# Mutations in a minibinder against 7,8-dihydroneopterin aldolase

The target was 7,8-dihydroneopterin aldolase from Actinomycetes.

Target sequence: MTERRAPDRIAVRGLTAHAHHGVYAFEREQGQTFRVDAVLELDTIPAAAGDDLERTVNYAELAQRLHAVLTGEPVDLLETLAQRLVDVCLADPLVDAVEITVHKPEADLGVVFDDVTVTIRRERDPSLPATRELAAGHGDGATGGGRRGTP

Starting binder sequence: SSATLEESIAARRQYIAYSEPRVARFRALPGLTDEDRADIDRMASLIERQRRYVELLDGDRYRAAAAEFNQTVRDFQRRYFRNQAERAAQ

Co-folded model of the target and the binder:
Amino acid sequence: MTERRAPDRIAVRGLTAHAHHGVYAFEREQGQTFRVDAVLELDTIPAAAGDDLERTVNYAELAQRLHAVLTGEPVDLLETLAQRLVDVCLADPLVDAVEITVHKPEADLGVVFDDVTVTIRRERDPSLPATRELAAGHGDGATGGGRRGTP
Amino acid sequence: SSATLEESIAARRQYIAYSEPRVARFRALPGLTDEDRADIDRMASLIERQRRYVELLDGDRYRAAAAEFNQTVRDFQRRYFRNQAERAAQ
């Protein structure tokens, strides 16, 4: 089999916000800096073939949605935050997989360190029905639209 | 936020209590430079200011002192870690 080329990738790196995640009351009170890297895997050939914005991810809109999660409801665990960021990315049916890294460099580990990260990677389950299995007309799951960069 | 004044004061006291032994551990580290010692002394001074602003119920000045403390810790740790990595590479 020779069709296994490395997946194409779109990345939003270094998305930074002040947020209040953590288990300590002072973390919830004061907040701290968090950074997020999101690396999306998708097939870019269709978009490139037709210069078609409807066939790719709107990274500006994605960055805004990730930022909204990052600055939203606090959670205790970085793993929980990372999974919520994954869910935002995989909500786009064009995204086949995503790798999320959450950085918490201001954490106290009791020793000197450079950074604390959680990295997770999730794939779309190809055995699940696509949201477009019935695209006729309107009604339930018909999605005729692509994605466009608008706030 | 829904935090009460009492909850905010308690959280701030928790941060101060959490920070004091941290500074003590930094001061005990081997291979500290003069810049490292200056940062650690600054951390100690900022803890004293944080405590005073909690007593004065001055949340704005508390937040500024806590933010500066955190930044000083980050700068110190980044520099100290880099120096350790350079020594290990020799």

Every structure and effect reported here came from a computed prediction of the interface, not from measurement.

## Design 1: Y15R

With Y15R in its first helix, the binder was predicted to hold the target more loosely than the starting design. Binder Tyr15 had rested against target Phe26 and Gln30, whereas the arginine variant could not be placed reliably. A flexible, charged side chain was probably a poor substitute for a ring beside the target's phenylalanine. The start remained the working design.

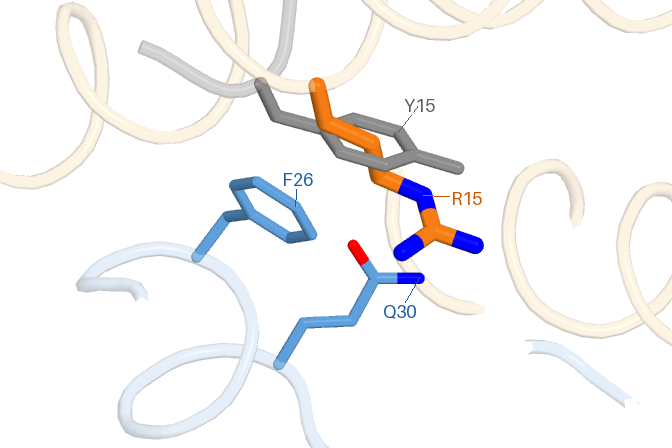
Y15R is shown beside target Phe26 and Gln30, with the old side chain gray, the new one orange and the target residues blue. Dashes in these pictures mark polar contacts in a single prediction; the description keeps to bonds found in a majority of the models.

## Design 2: Q14I

Q14I, also in the first helix, was computed to be affinity-neutral and was not kept. Binder Gln14 had packed against target Phe26 and hydrogen-bonded to the backbone of target Ala25 and Phe26. Isoleucine, lacking a polar group, retained only the packing. Other shifts may have compensated: binder Arg22 gained a hydrogen bond to the backbone of target Ala107, and binder Arg74 moved its salt bridge from target Glu106 to Asp114.

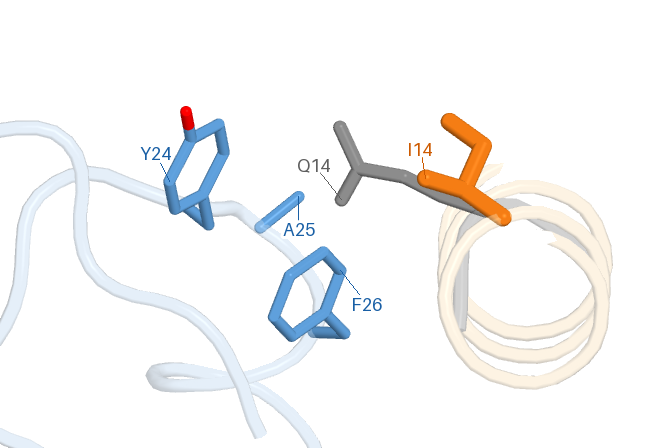
Q14I is shown with target Tyr24, Ala25 and Phe26.

## Design 3: Q14E

Introduced into the binder, Q14E left the predicted affinity about where it was. Glutamate is close to glutamine in shape, and in the model it made the same contacts with target Ala25 and Phe26. Farther away, binder Arg74 lost its salt bridge to target Glu106 at no evident cost. The working design kept Gln14.

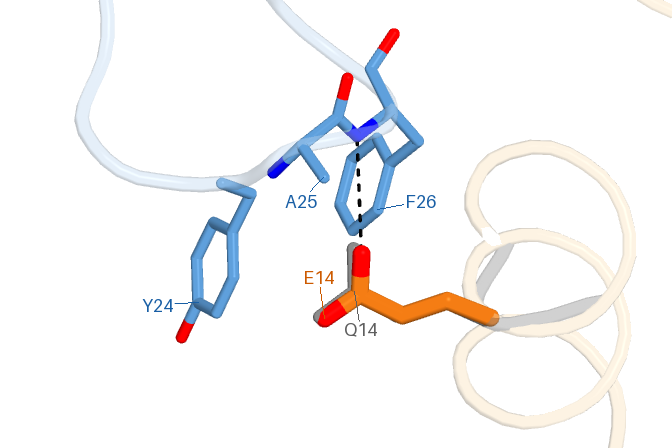
Q14E is shown with target Tyr24, Ala25 and Phe26.

## Design 4: Q77R

Compared with the working design, the binder carrying Q77R in its third helix showed essentially no change in predicted affinity. Binder Gln77 had lain against target Val112 and Phe113. The longer arginine kept the Phe113 contact and hydrogen-bonded to the backbone of target Pro105 and Ala107. Losses elsewhere, including the salt bridge from binder Arg22 to target Asp108, may have cancelled those gains. The mutation was set aside.

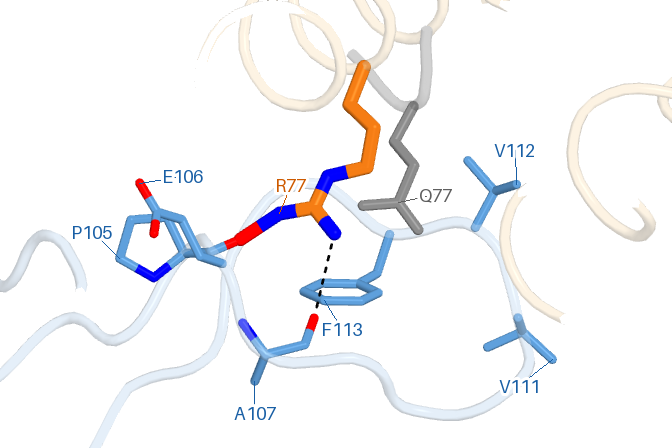
Q77R is shown among target Pro105, Ala107, Val112 and Phe113.

## Design 5: Y15F

Y15F appeared beneficial to binding in the prediction and entered the working design. Phenylalanine sat against target Phe26 and Gln30 just as tyrosine had, suggesting that the ring mattered and the hydroxyl was dispensable. Binder Arg22 gained a hydrogen bond to the backbone of target Ala107, while binder Gln14, Asn70 and Arg74 lost polar contacts. These exchanges did not clearly explain the improvement.

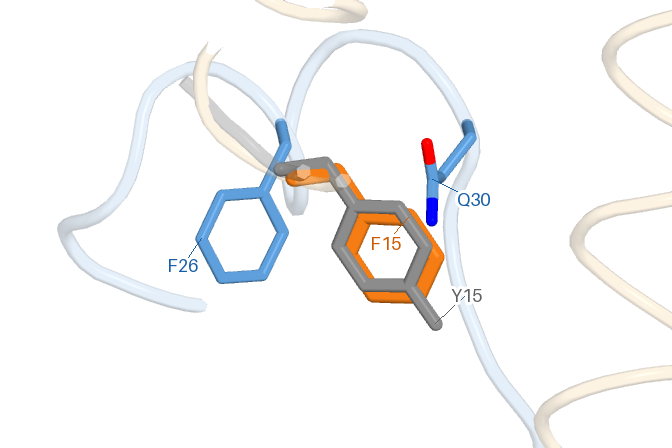
Y15F is shown beside target Phe26 and Gln30.

## Design 6: R78N

For R78N, in the third helix, the predicted outcome for engagement of the target was no real change. Both arginine and asparagine only grazed target Asp114, so shortening the side chain and removing its charge probably sacrificed little. Binder Gln14 and Arg22 gained hydrogen bonds to the target backbone without evident benefit, and Arg78 stayed in the working design.

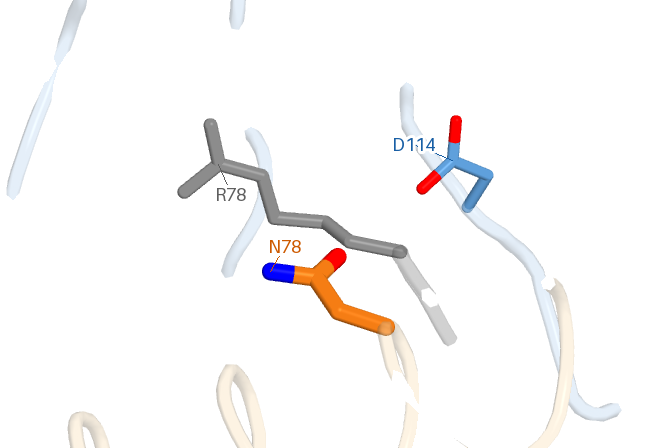
R78N is shown near target Asp114.

## Design 7: F15N

With F15N, the binder was predicted to be far looser than the working design. The ring that had packed against target Phe26 and Gln30 was gone, and no dependable arrangement of the complex emerged. Asparagine is small and polar, and together with the arginine result it suggested that this site needed a broad, largely nonpolar face. Binder Phe15 was retained.

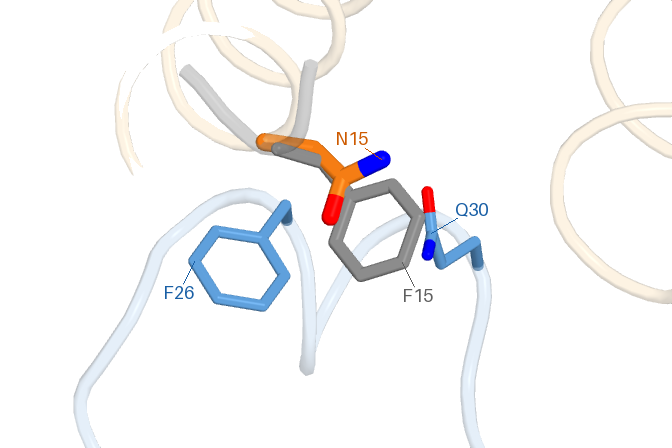
F15N is shown beside target Phe26 and Gln30.

## Design 8: Q14E

Q14E, now made alongside binder Phe15, was predicted to be affinity-neutral. In this background binder Gln14 simply packed against target Phe26, and glutamate did likewise, with no contacts changing elsewhere. The position seemed to tolerate a negative charge without profiting from it, and the mutation was not carried forward.

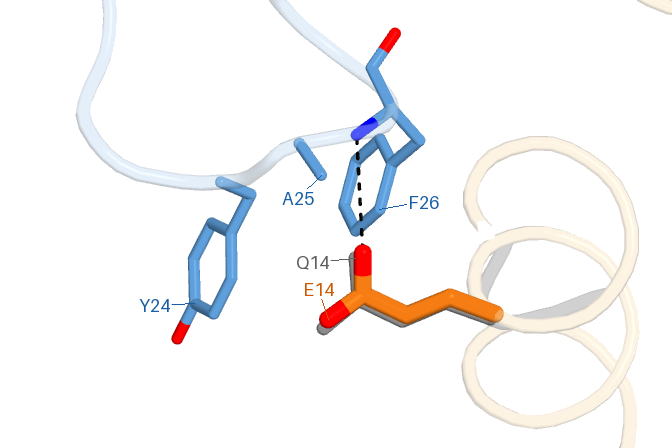
Q14E is shown near target Tyr24, Ala25 and Phe26.

## Design 9: A66L

Introduced into the third helix, A66L compromised the predicted affinity. Binder Ala66 had scarcely reached target Gln30, and leucine packed against it. However, binder Arg12 and Leu29 lost their packing against target Glu29 and Val112, respectively, and binder Arg22 lost its hydrogen bond to target Ala107. The added bulk may have shifted how the binder sat, although binder Gln14 recovered its hydrogen bonds. Alanine stayed.

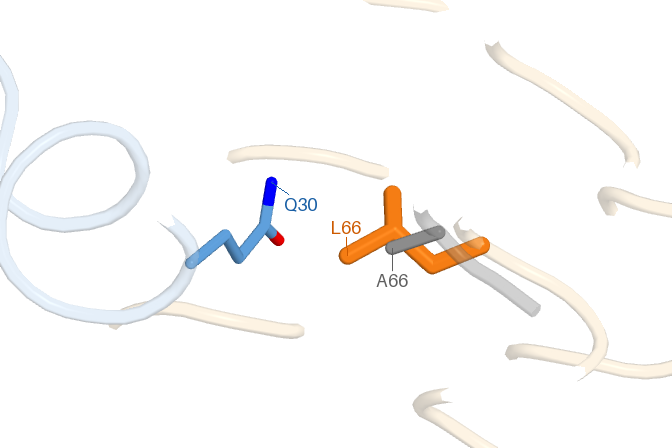
A66L is shown next to target Gln30.

## Design 10: A3F and R63H

Compared with the working design, the binder carrying A3F and R63H showed a large gain in predicted affinity, and both mutations were kept. In the binder's N-terminal loop, Ala3 had made no consistent contact, whereas Phe3 lay against target Arg28 and Glu29, whose side chains offer nonpolar stems beneath their charged tips.

In the third helix, binder Arg63 had formed a salt bridge with target Glu29. His63 replaced this with a hydrogen bond and packed against target Glu29 and Gln30. Fuller coverage of this target helix plausibly explained the gain, but neither mutation could be credited alone.

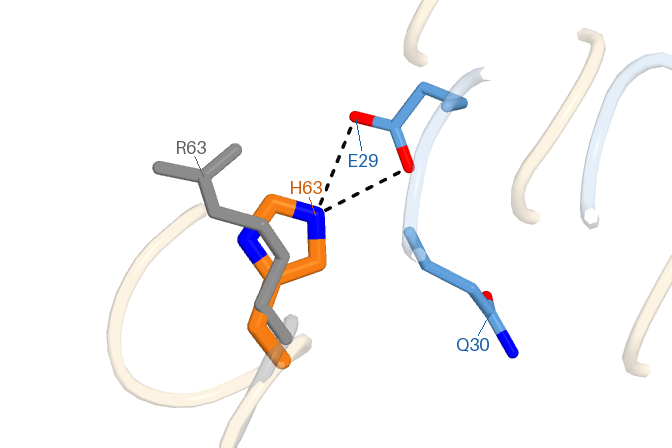
R63H is shown with target Glu29 and Gln30.

## Design 11: R12H and R22E

R12H and R22E, both in the first helix, appeared severely detrimental to predicted binding. Binder Arg12 had formed a salt bridge with target Glu29. Binder Arg22 had formed another with target Asp108 and hydrogen-bonded to the backbone of target Glu106 and Ala107. The variant had no reliable placement, so its contacts were unknown. A mostly neutral histidine would weaken the first pairing, and glutamate would repel the aspartate, but their shares of the loss could not be separated. Both arginines were retained.

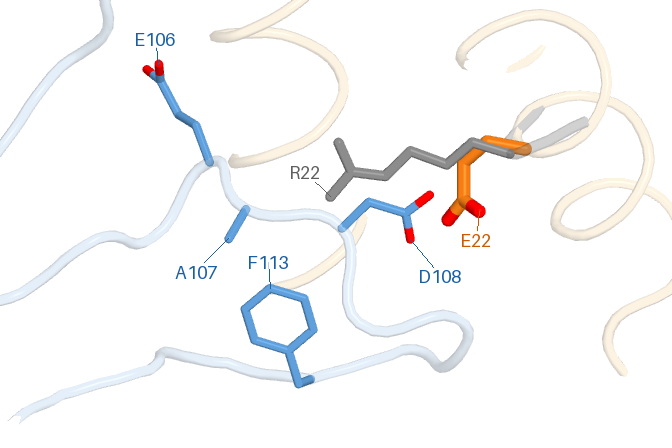
R22E is shown with the variant laid onto the earlier design's pose, near target Glu106, Ala107 and Asp108.

## Design 12: A66R

The predicted outcome of A66R for engagement of the target was a large loss. Where alanine had only brushed target Gln30, arginine pressed against target Phe26 and Gln30. Binder Phe15 lost its own contact with that glutamine, and binder Arg22 lost its hydrogen bonds to the target backbone. As with leucine, a larger residue seemed to disturb more useful contacts, and the working design kept Ala66.

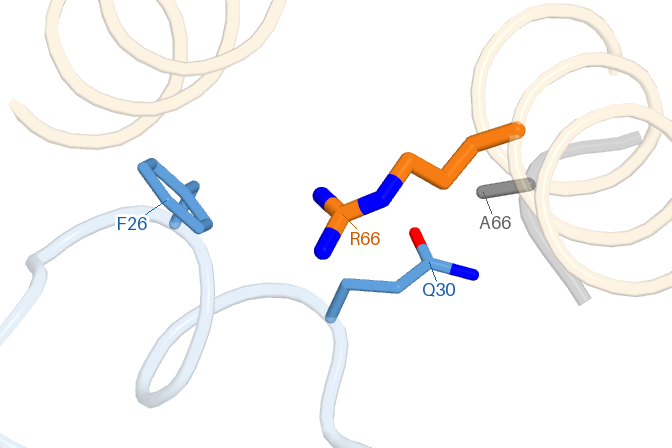
A66R is shown beside target Phe26 and Gln30.

## Design 13: F3L

With F3L, the binder was expected to be looser than the working design. Leucine still touched target Glu29 but no longer packed against target Arg28. A flat aromatic ring probably spanned both residues better than a branched side chain could. This supported a role for binder Phe3, which was kept, while leaving the contribution of binder His63 unsettled.

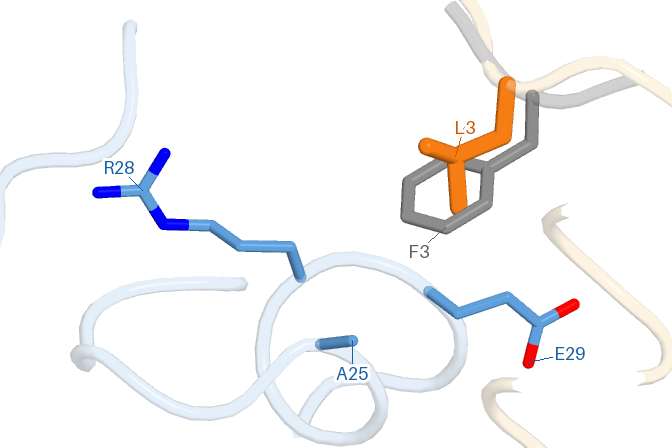
F3L is shown with target Ala25, Arg28 and Glu29.

## Design 14: F81L

Introduced into the third helix, F81L improved the predicted affinity and joined the working design. Binder Phe81 had packed only against target Asp114, while leucine also reached the hydrophobic target residues Val112 and Phe113. Its branched shape probably fitted this loop better. Nearby, binder Gln77 gained a hydrogen bond to the backbone of target Phe113, and binder Arg74 left target Glu106 for a salt bridge and a backbone hydrogen bond with target Asp114.

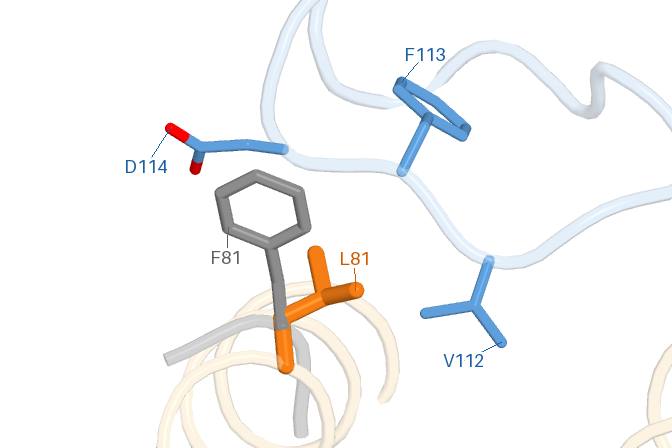
F81L is shown against target Val112, Phe113 and Asp114.

## Design 15: Q14I and Y62N

Compared with the working design, the binder carrying Q14I and Y62N showed a large loss of predicted affinity, and neither mutation was kept. Binder Gln14 had hydrogen-bonded to the backbone of target Ala25 and Phe26, and binder Tyr62, in the third helix, to target Gln30. The variant could not be positioned with confidence. Because Q14I alone had been neutral, suspicion fell on the much shorter Asn62, although that earlier test used a different background and a joint effect remained possible.

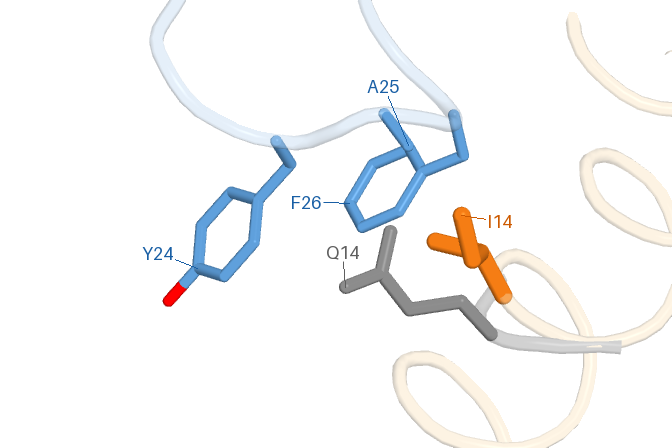
Q14I is shown with the variant laid onto the earlier design's pose, near target Tyr24, Ala25 and Phe26.

## Design 16: R74I

R74I, in the third helix, appeared inconsequential for predicted binding and was not adopted. Binder Arg74 had packed against target Pro105 and paired with target Asp114, but it also lay near the positive charge of target Arg35. Isoleucine packed against target Pro105 and Glu106. Losing an attraction and a repulsion together may have left the balance unchanged.

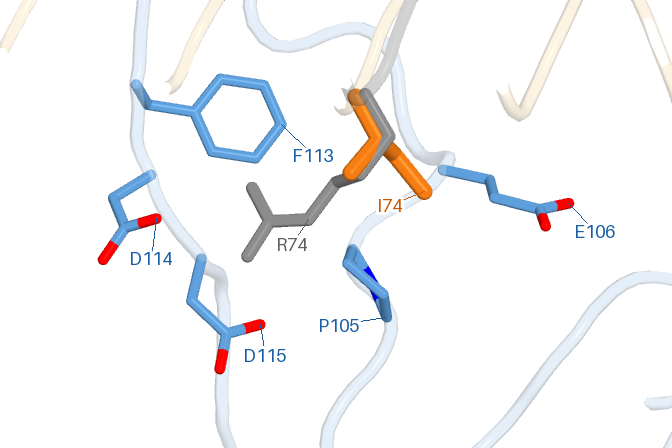
R74I is shown among target Pro105, Glu106 and Asp114.

## The resulting binder and what the predictions favored

Design 14 was the best overall. It carried A3F, Y15F, R63H and F81L, ranked far above the start and had a confidently predicted interface.

Final binder sequence: SSFTLEESIAARRQFIAYSEPRVARFRALPGLTDEDRADIDRMASLIERQRRYVELLDGDRYHAAAAEFNQTVRDFQRRYLRNQAERAAQ

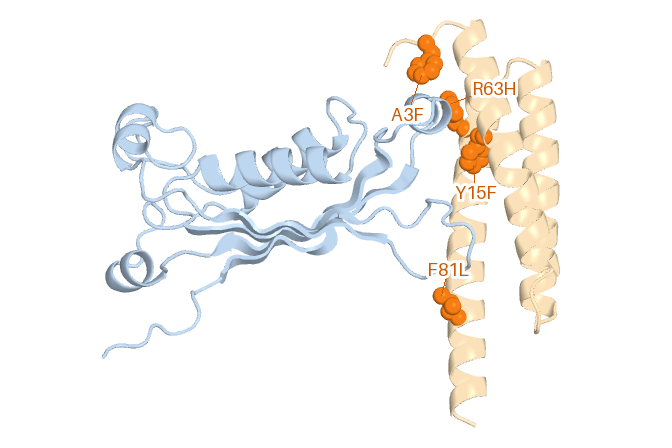
The whole final complex is shown with the target pale blue, the binder pale orange and the side chains that differ from the start as orange spheres.

The predictions favored a binder that covered two target surfaces. On the target helix from Ala25 to Gln30, they preferred aromatic rings at binder positions 3 and 15, with phenylalanine the best residue tried at each. Binder Arg12, Tyr62 and His63 supplied polar contacts to target Glu29 and Gln30, although none was tested alone.

Along the target loop residues from Pro105 to Asp114, the favored design met target Asp108 with binder Tyr18 and the positive charges of binder Arg22 and Arg25. It surrounded target Val112 with the hydrophobic surfaces of binder Phe26, Leu29, Tyr80 and Leu81, and leucine suited position 81 better than phenylalanine. Binder positions 14, 74, 77 and 78 tolerated the single mutations tried but gained nothing from them.

The predictions argued against replacing the ring at binder position 15 with a charged or small polar residue, and against putting bulk in place of binder Ala66, even though it added local contacts. They also disfavored the pairs R12H with R22E and Q14I with Y62N, which removed partners for the target's acidic side chains and hydrogen-bonding groups.